# Editing a nanobody against (P)ppGpp synthetase I SpoT/RelA

The nanobody covered a patch of (P)ppGpp synthetase I SpoT/RelA formed by two helical stretches and neighbouring loops, where hydrophobic side chains lay among polar and charged ones. Every structure and binding outcome here was computed, and none was measured.

Target sequence: MLISKAKQFAQHIHANQQDKAGQPYVNHLAFVAGLLANENDDVIATAWLHDSVEDTEVSLNDISELFGSVIADSVNAITKRQGESYQDYLLRVKSNEIARKVKIADLTHNMDLSRLAKVTEKDLVRQQKYQQAKLFLLT

Starting nanobody: QVQLVETGGGLVQPGGSLRLSCTASGFTISNKIMTWYRQAPGKQRELVAVIWPIDDDTNYTDSVRGRFTISRDNTKNMVYLQMNSLKPEDTAVYYCNVLGRKSWGQGTQVTVSS

Backbone model:
């Protein structure tokens, strides 16, 4: 099943990764996928896979071979590139409907400051940036 | 120390068979997504076969489907690639790896020639 393979893949690839709060990174992926539980399987699978190329040695060709071109294109769209402005990145994300939906859910989880033991001024500035990004992707 | 050592390559005629072996040390393969890749001269390394830890489900690139079989033996910590009906196009260095790992072994050369 597509979703169970995407979940296994993410658990494997991110096994030793932690989020900013020191929790297993796969918990973030599970939360994002959970926000999208009413979407089609391609959206849910992309939620599990969306940081695999950005954070690991997995290539887009690997994603395409394992999950097909629709999911690989969506992961490509949501993967920020070196030297790319945040505005150009969000334009690319917005142009891919699956990537857009996943990024909105990703931002929603990243904006949740209750996950942090201590909230800094830097965290508040970042939350503002994420709110503006989310509003842009919703329009 | 994590190591993956590929063996079993060689020279074979078209239509022949080879069995490649991959010995893992420094970690256990039982919960890993294990892969075979190959790299032909002048080409990029390409994924050939994948074996998943749950259910031992497998994936193959189209050019080898029905001819190659990936398998593993968790008790010996080994991965295999059975290669049947070999074609000159299968000539390459074959590499075993854990999916997503950036370090590569020496590989094993497979040459299919009359």
């Amino acid at each position: 099943m597509l979703i169970s393979k995407a979940k296994q893949f993410a658990q494997h690839i991110h096994a030793n990764q932690q989020d900013k709060a020191g929790q297993p990174y796969v918990n973030h992926l599970a939360f994002v996928a959970g926000l999208l539980a009413n979407e089609n399987d391609d959206v849910i699978a992309t939620a599990w896979l969306h940081d695999s190329v950005e954070d690991t040695e997995v290539s887009l060709n690997d994603i395409s071979e394992l999950f097909g071109s629709v999911i690989a294109d969506s992961v490509n769209a949501i993967t920020k590139r070196q030297g790319e402005s945040y505005q150009d990145y969000l334009l690319r994300v917005k142009s891919n409907e699956i990537a857009r939906k996943v990024k909105i859910a990703d931002l929603t989880h990243n904006m949740d400051l209750s996950r942090l033991a201590k909230v800094t001024e830097k965290d508040l500035v970042r939350q503002q940036k994420y709110q503006q990004a989310k509003l842009f992707l919703l329009t | 120390q994590v190591q993956l050592v590929e063996t079993g390559g060689g020279l074979v005629q078209p239509g022949g068979s080879l069995r490649l072996s991959c010995t893992a040390s420094g970690f256990t393969i039982s919960n890993k997504i294990m892969t075979w890749y190959r790299q032909a001269p002048g080409k990029q390394r390409e994924l050939v076969a994948v074996i998943w830890p749950i259910d031992d489900d497998t994936n193959y690139t189209d050019s080898v489907r029905g001819r190659f079989t990936i398998s593993r033996d968790n008790t010996k910590n080994m991965v295999y690639l059975q290669m049947n009906s070999l074609k000159p196009e299968d000539t390459a260095v074959y590499y075993c790896n854990v999916l997503g790992r950036k370090s590569w072994g020496q590989g094993t050369q497979v040459t299919v020639s009359s």

Numbering runs sequentially along each chain, without an antibody scheme. On the target, one helical stretch supplied K5, Q8, F9, H12 and I13, the other supplied D62, E65 and L66, and E57 and V58 lay in a loop. All edits were to the binder, each made on the current lead, which was initially the starting nanobody.

## Round 1: G100H

With G100H, the binder was predicted to bind worse. Its CDR3 glycine had only grazed target I13, E57 and V58, and the histidine variant could not be placed reliably. Glycine takes little room and permits unusual backbone angles, and either property may have mattered. The edit was dropped.

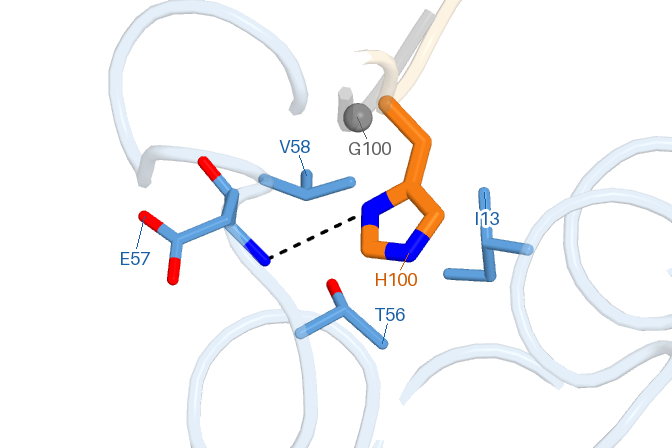
G100H near target I13, E57 and V58, with the old side chain gray, the new one orange and target residues blue. In every panel, a dashed line is a polar contact in that particular model; the description keeps to bonds found in a majority of the models.

## Round 2: N31D + G100M

Under N31D + G100M, the modelled interface became weaker, and neither edit was kept. Binder N31, in CDR1, had only brushed target H12, and the variant gave no dependable pose. Replacing the glycine again was a plausible cause, but the added negative charge could also have contributed.

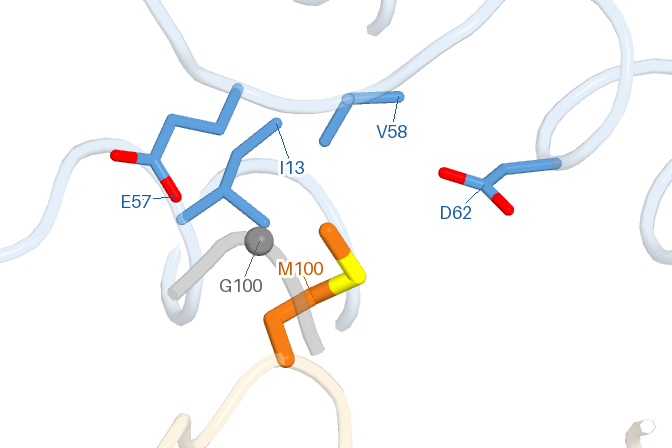
G100M near target I13, E57, V58 and D62.

## Round 3: N59I

The N59I variant was predicted to bind about as tightly as the current lead, which stayed in place. In CDR2, isoleucine rested against target L66 as asparagine had. Elsewhere, binder I33, T61 and L99 gained packing while framework L47 lost target E65. A more hydrophobic neighbour for L66 brought no evident benefit.

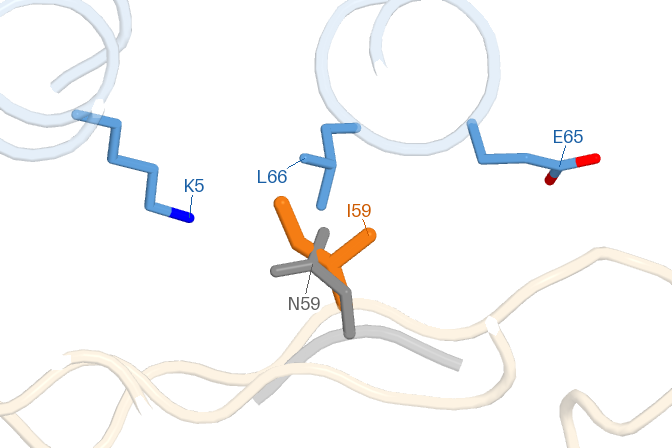
N59I near target K5, E65 and L66.

## Round 4: W52Y

When it came to W52Y, predicted binding got far worse, and the edit was discarded. The CDR2 tryptophan had lain against target K5, Q8, F9 and L66, bridging both helical stretches. With tyrosine, no reliable pose emerged, suggesting that a smaller aromatic ring could not cover the same surface.

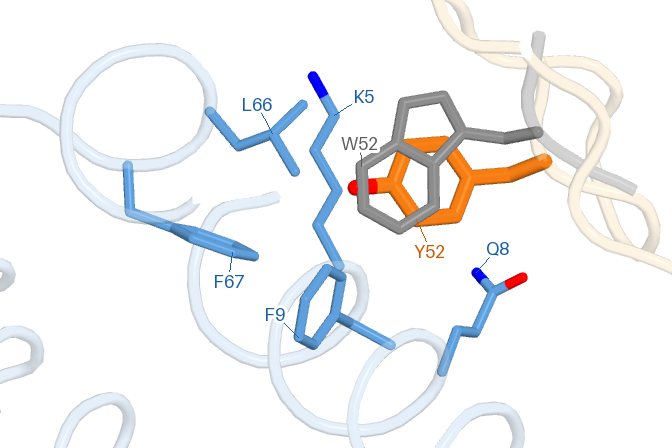
W52Y near target K5, Q8, F9, L66 and F67.

## Round 5: I33M + D57E

With I33M + D57E, the binder was expected to bind equally well, so the current lead stood. In CDR1, methionine kept isoleucine's packing against target F9 and H12 but lost the backbone hydrogen bond to H12. In CDR2, glutamate preserved the salt bridge to target K5 and added packing there. These changes may have offset each other.

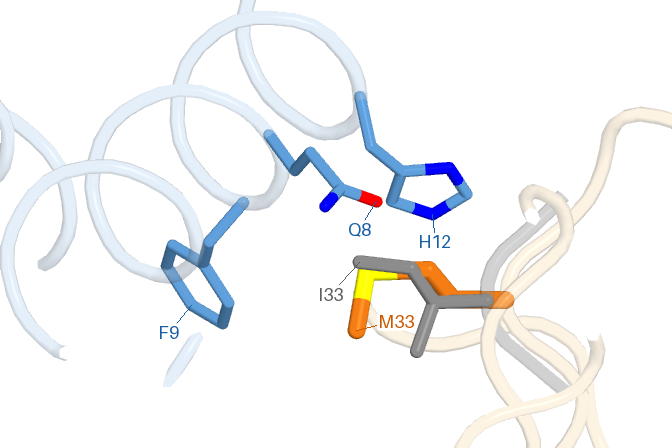
I33M near target Q8, F9 and H12.

## Round 6: P53Q

Under P53Q, the computed interface became stronger, and this variant became the current lead. The CDR2 proline had scarcely reached target Q8, whereas glutamine hydrogen-bonded to its backbone. Binder L99 also gained packing against target H12. Glutamine's reach and its ability to donate hydrogen bonds, which proline lacks, probably helped.

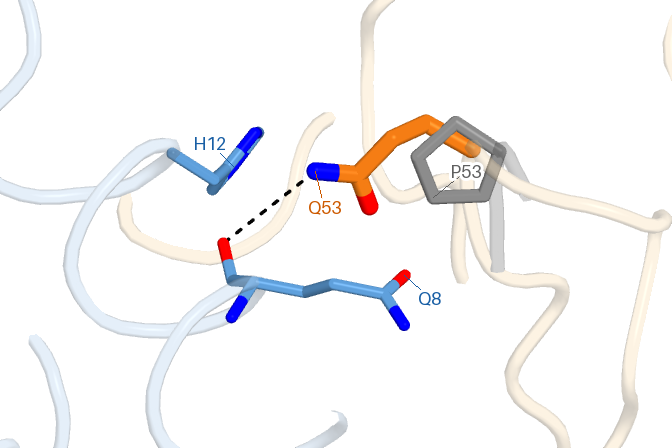
P53Q near target Q8 and H12.

## Round 7: N59Y

The N59Y variant was predicted to bind less tightly than the current lead and was set aside. Tyrosine kept the contact with target L66, leaned against target E65, and hydrogen-bonded to both its side chain and backbone. These added contacts did not explain the decline.

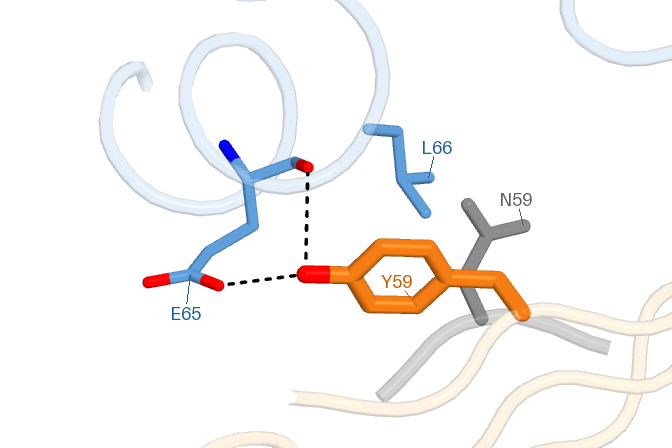
N59Y near target E65 and L66.

## Round 8: D57K

For D57K, predicted binding got far worse, and the aspartate was retained. Binder D57 had touched target K5 and formed a salt bridge with it, while the lysine variant could not be positioned with confidence. Placing one positive charge opposite another probably caused repulsion.

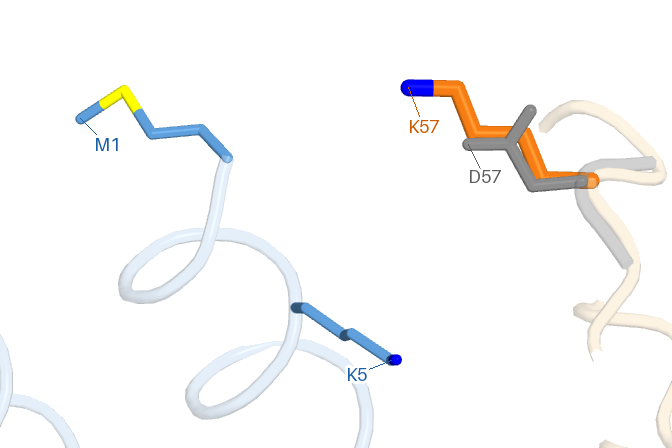
D57K near target M1 and K5.

## Round 9: N59R + L99V

With N59R + L99V, the binder was expected to bind about equally well, and neither edit advanced. Arginine traded contact with target L66 for a hydrogen bond to the target E65 backbone. In CDR3, valine still touched target F9 and H12 but lost leucine's backbone bond to H12.

The surrounding contacts also shifted: binder Y37 switched its hydrogen bond from target D62 to E65, and binder W52 lost target F9 while bonding to the K5 backbone. The interface seemed to rearrange without net gain.

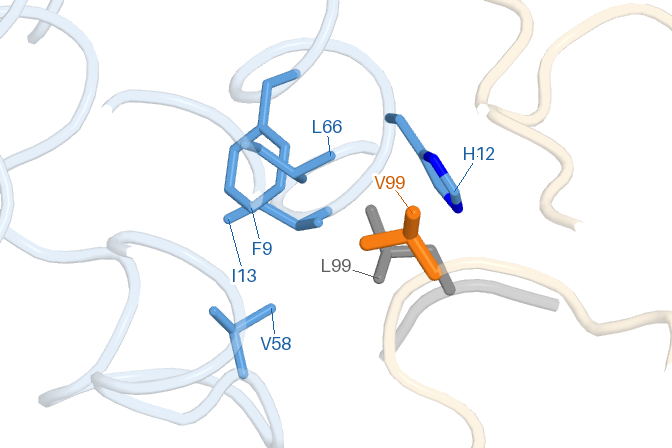
L99V near target F9, H12, I13, V58 and L66.

## Round 10: L99F

Under L99F, the modelled interface became far weaker, so leucine stayed. It had nestled against target F9 and H12, with its backbone bonded to H12, but phenylalanine left no trustworthy pose. A broad, rigid ring may have been too bulky for a space that had accommodated leucine and valine.

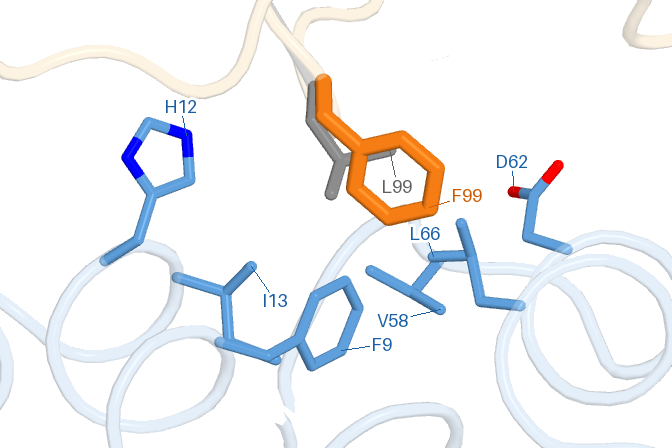
L99F near target F9, H12, I13, V58, D62 and L66.

## Round 11: L99M

The L99M variant was predicted to bind more tightly and became the current lead. Methionine preserved leucine's contacts with target F9 and H12, including the backbone bond, and extended to target V58 and D62. Binder I33 also gained packing against F9. A flexible, unbranched chain could plausibly follow a space that the ring could not.

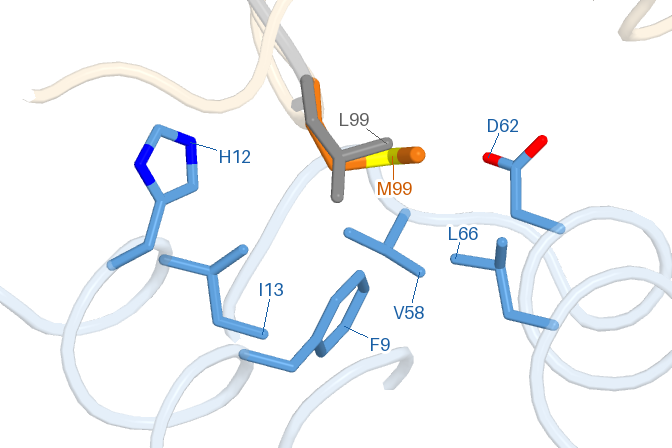
L99M near target F9, H12, I13, V58, D62 and L66.

## Round 12: I54Q + V98N

When it came to I54Q + V98N, predicted binding got better, and both edits joined the current lead. In CDR2, glutamine gave up isoleucine's contact with target Q8 and found no steady partner. In CDR3, asparagine hydrogen-bonded to target H12, which valine had only skimmed.

Binder G100 also gained a backbone-to-backbone bond with target E57, and binder R101 bonded to the backbones of target H12 and I13. This polar network offered a plausible explanation, although neither edit was tested alone.

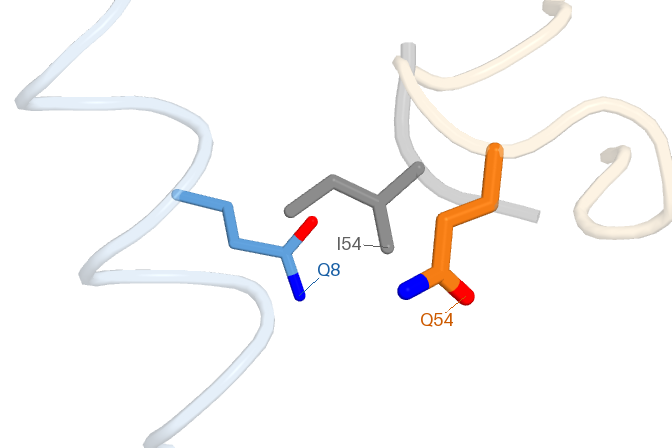
I54Q near target Q8.

## Round 13: D55L

With D55L, the binder was expected to bind equally well, and the edit was not adopted. Neither residue at this CDR2 position made steady contact with the target, which probably explained the indifference. Elsewhere, binder R101 gained packing against target I13 and binder L47 lost it with target E65.

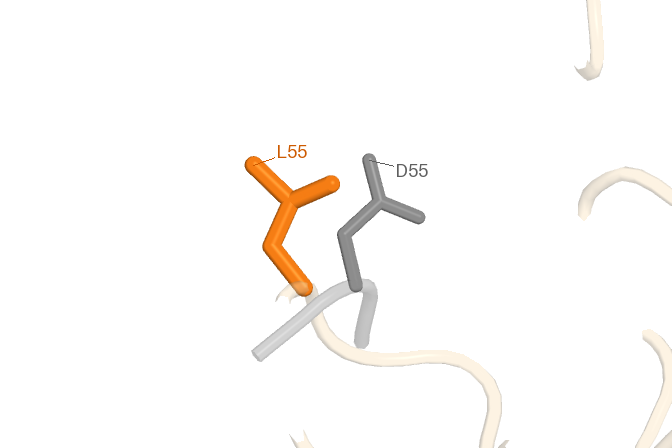
D55L, with no target residue close enough to be drawn.

## Round 14: I33V

Under I33V, the computed interface became far weaker, and isoleucine was kept. Valine preserved the packing and backbone bond with target H12 but no longer reached target F9. Since the longer methionine had kept that contact and been tolerated in round 5, reaching F9 appeared to be important.

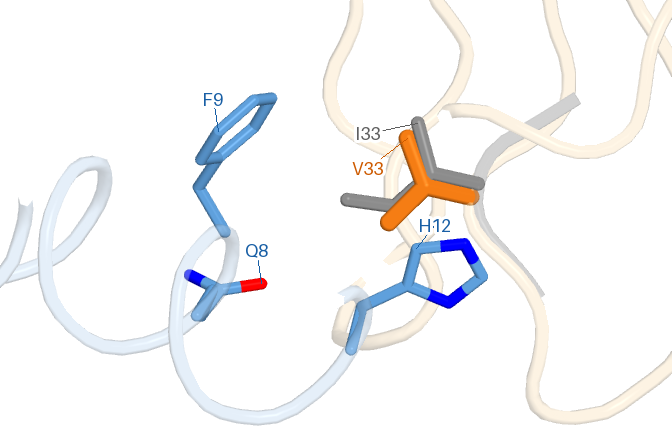
I33V near target Q8, F9 and H12.

## Round 15: G100R + R101K

The G100R + R101K variant was predicted to bind far less tightly than the current lead and was dropped. Arginine at 100 bonded to the target H12 backbone, but glycine's bond to target E57 vanished. Lysine at 101 gave up the bonds to the target H12 and I13 backbones, instead touching E57 and forming a salt bridge with target D62.

Binder I33 lost its backbone bond to H12, and binder N98 now bonded to H12 through its backbone instead of its side chain. The new salt bridge apparently could not compensate, though the two edits could not be separated.

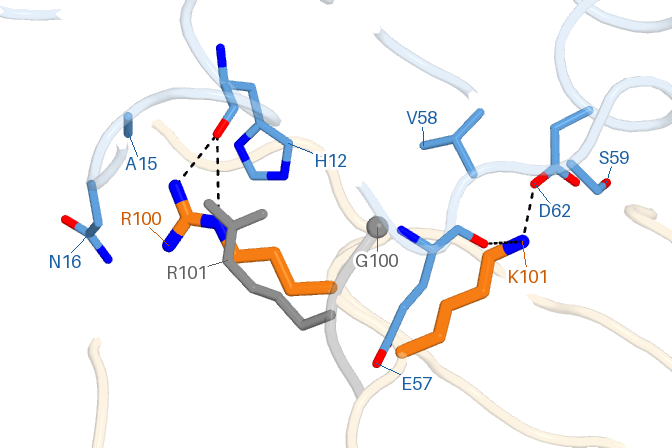
G100R + R101K near target H12, A15, E57, V58 and D62.

## Round 16: G100D

For G100D, predicted binding got far worse, so glycine remained. Aspartate lost the backbone bond to target E57 and made only glancing contact with it. Binder I33 and M99 lost their backbone bonds to target H12, and binder N98 again switched to its backbone. Repulsion from E57 may have contributed, but every variant replacing this glycine had fared worse, pointing more to space or backbone shape than to charge.

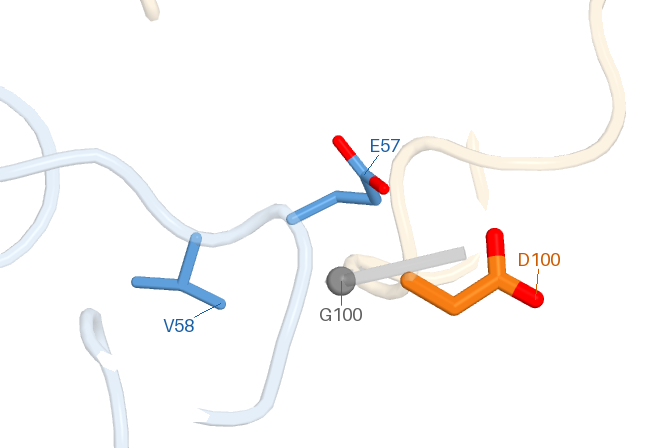
G100D near target E57 and V58.

## Round 17: D57N

With D57N, the binder was expected to bind about as well, and the current lead was unchanged. Asparagine lost the salt bridge to target K5 and made no steady replacement contact. The bridge therefore seemed dispensable, which suggested that lysine's penalty in round 8 came from introducing a positive side chain.

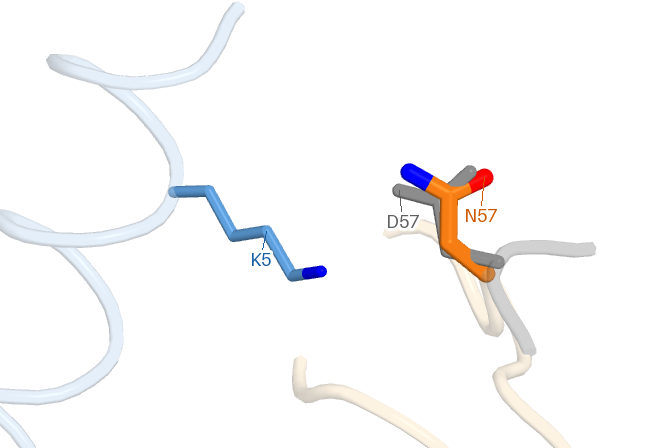
D57N near target K5.

## Round 18: I33E + W52H

Under I33E + W52H, the modelled interface became far weaker, and both edits were discarded. Binder I33 had lain against target F9 and H12, and binder W52 against target K5, Q8 and F9. The variant had no reliable pose. A charge and a smaller, more polar ring probably suited the surface around F9 poorly, but their separate effects were unknown.

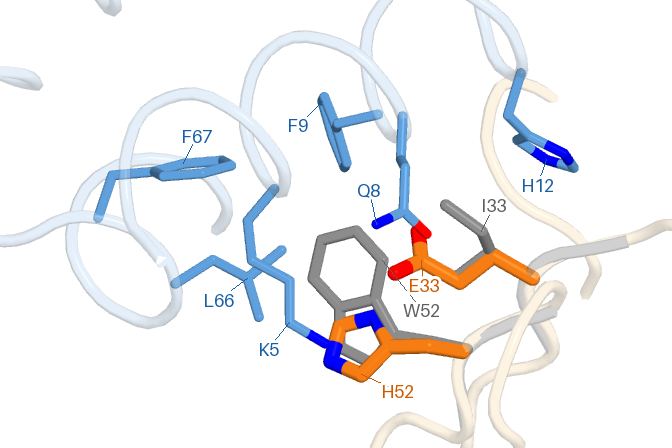
I33E + W52H laid onto the earlier design's pose, near target K5, Q8, F9, H12 and L66.

## The final design and what the target favored

The best design came from round 12 and carried P53Q + I54Q + V98N + L99M. It was predicted to bind far better than the starting nanobody, with a confidently modelled interface.

Final nanobody: QVQLVETGGGLVQPGGSLRLSCTASGFTISNKIMTWYRQAPGKQRELVAVIWQQDDDTNYTDSVRGRFTISRDNTKNMVYLQMNSLKPEDTAVYYCNNMGRKSWGQGTQVTVSS

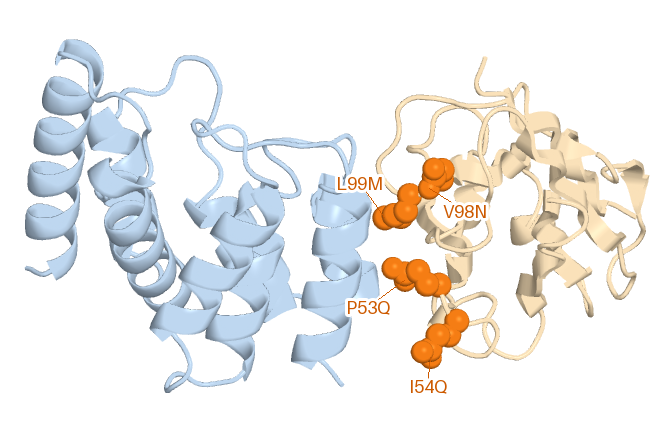
The final complex, with the target pale blue, the binder pale orange and side chains that differ from the start as orange spheres.

The predictions favored hydrophobic cover for target F9: tryptophan at binder position 52, a side chain with isoleucine's reach at 33, and flexible methionine at 99. Around target H12, I13 and E57, they favored hydrogen bonds from binder N98 and R101 and from the backbones of I33, M99 and G100, although N98 and R101 were never varied alone. Glutamine was preferred to proline at binder position 53, though its bond to target Q8 was not evident in the final complex.

Binder framework residues Y37, L47 and T61 met target D62, E65 and L66 but went untested. Binder position 55 tolerated leucine, and position 57 accepted an acidic side chain or a neutral amide.

The predictions argued against any replacement tried for binder G100, a smaller ring at 52, valine at 33, phenylalanine at 99, tyrosine at 59, and a positive charge at 57 facing target K5.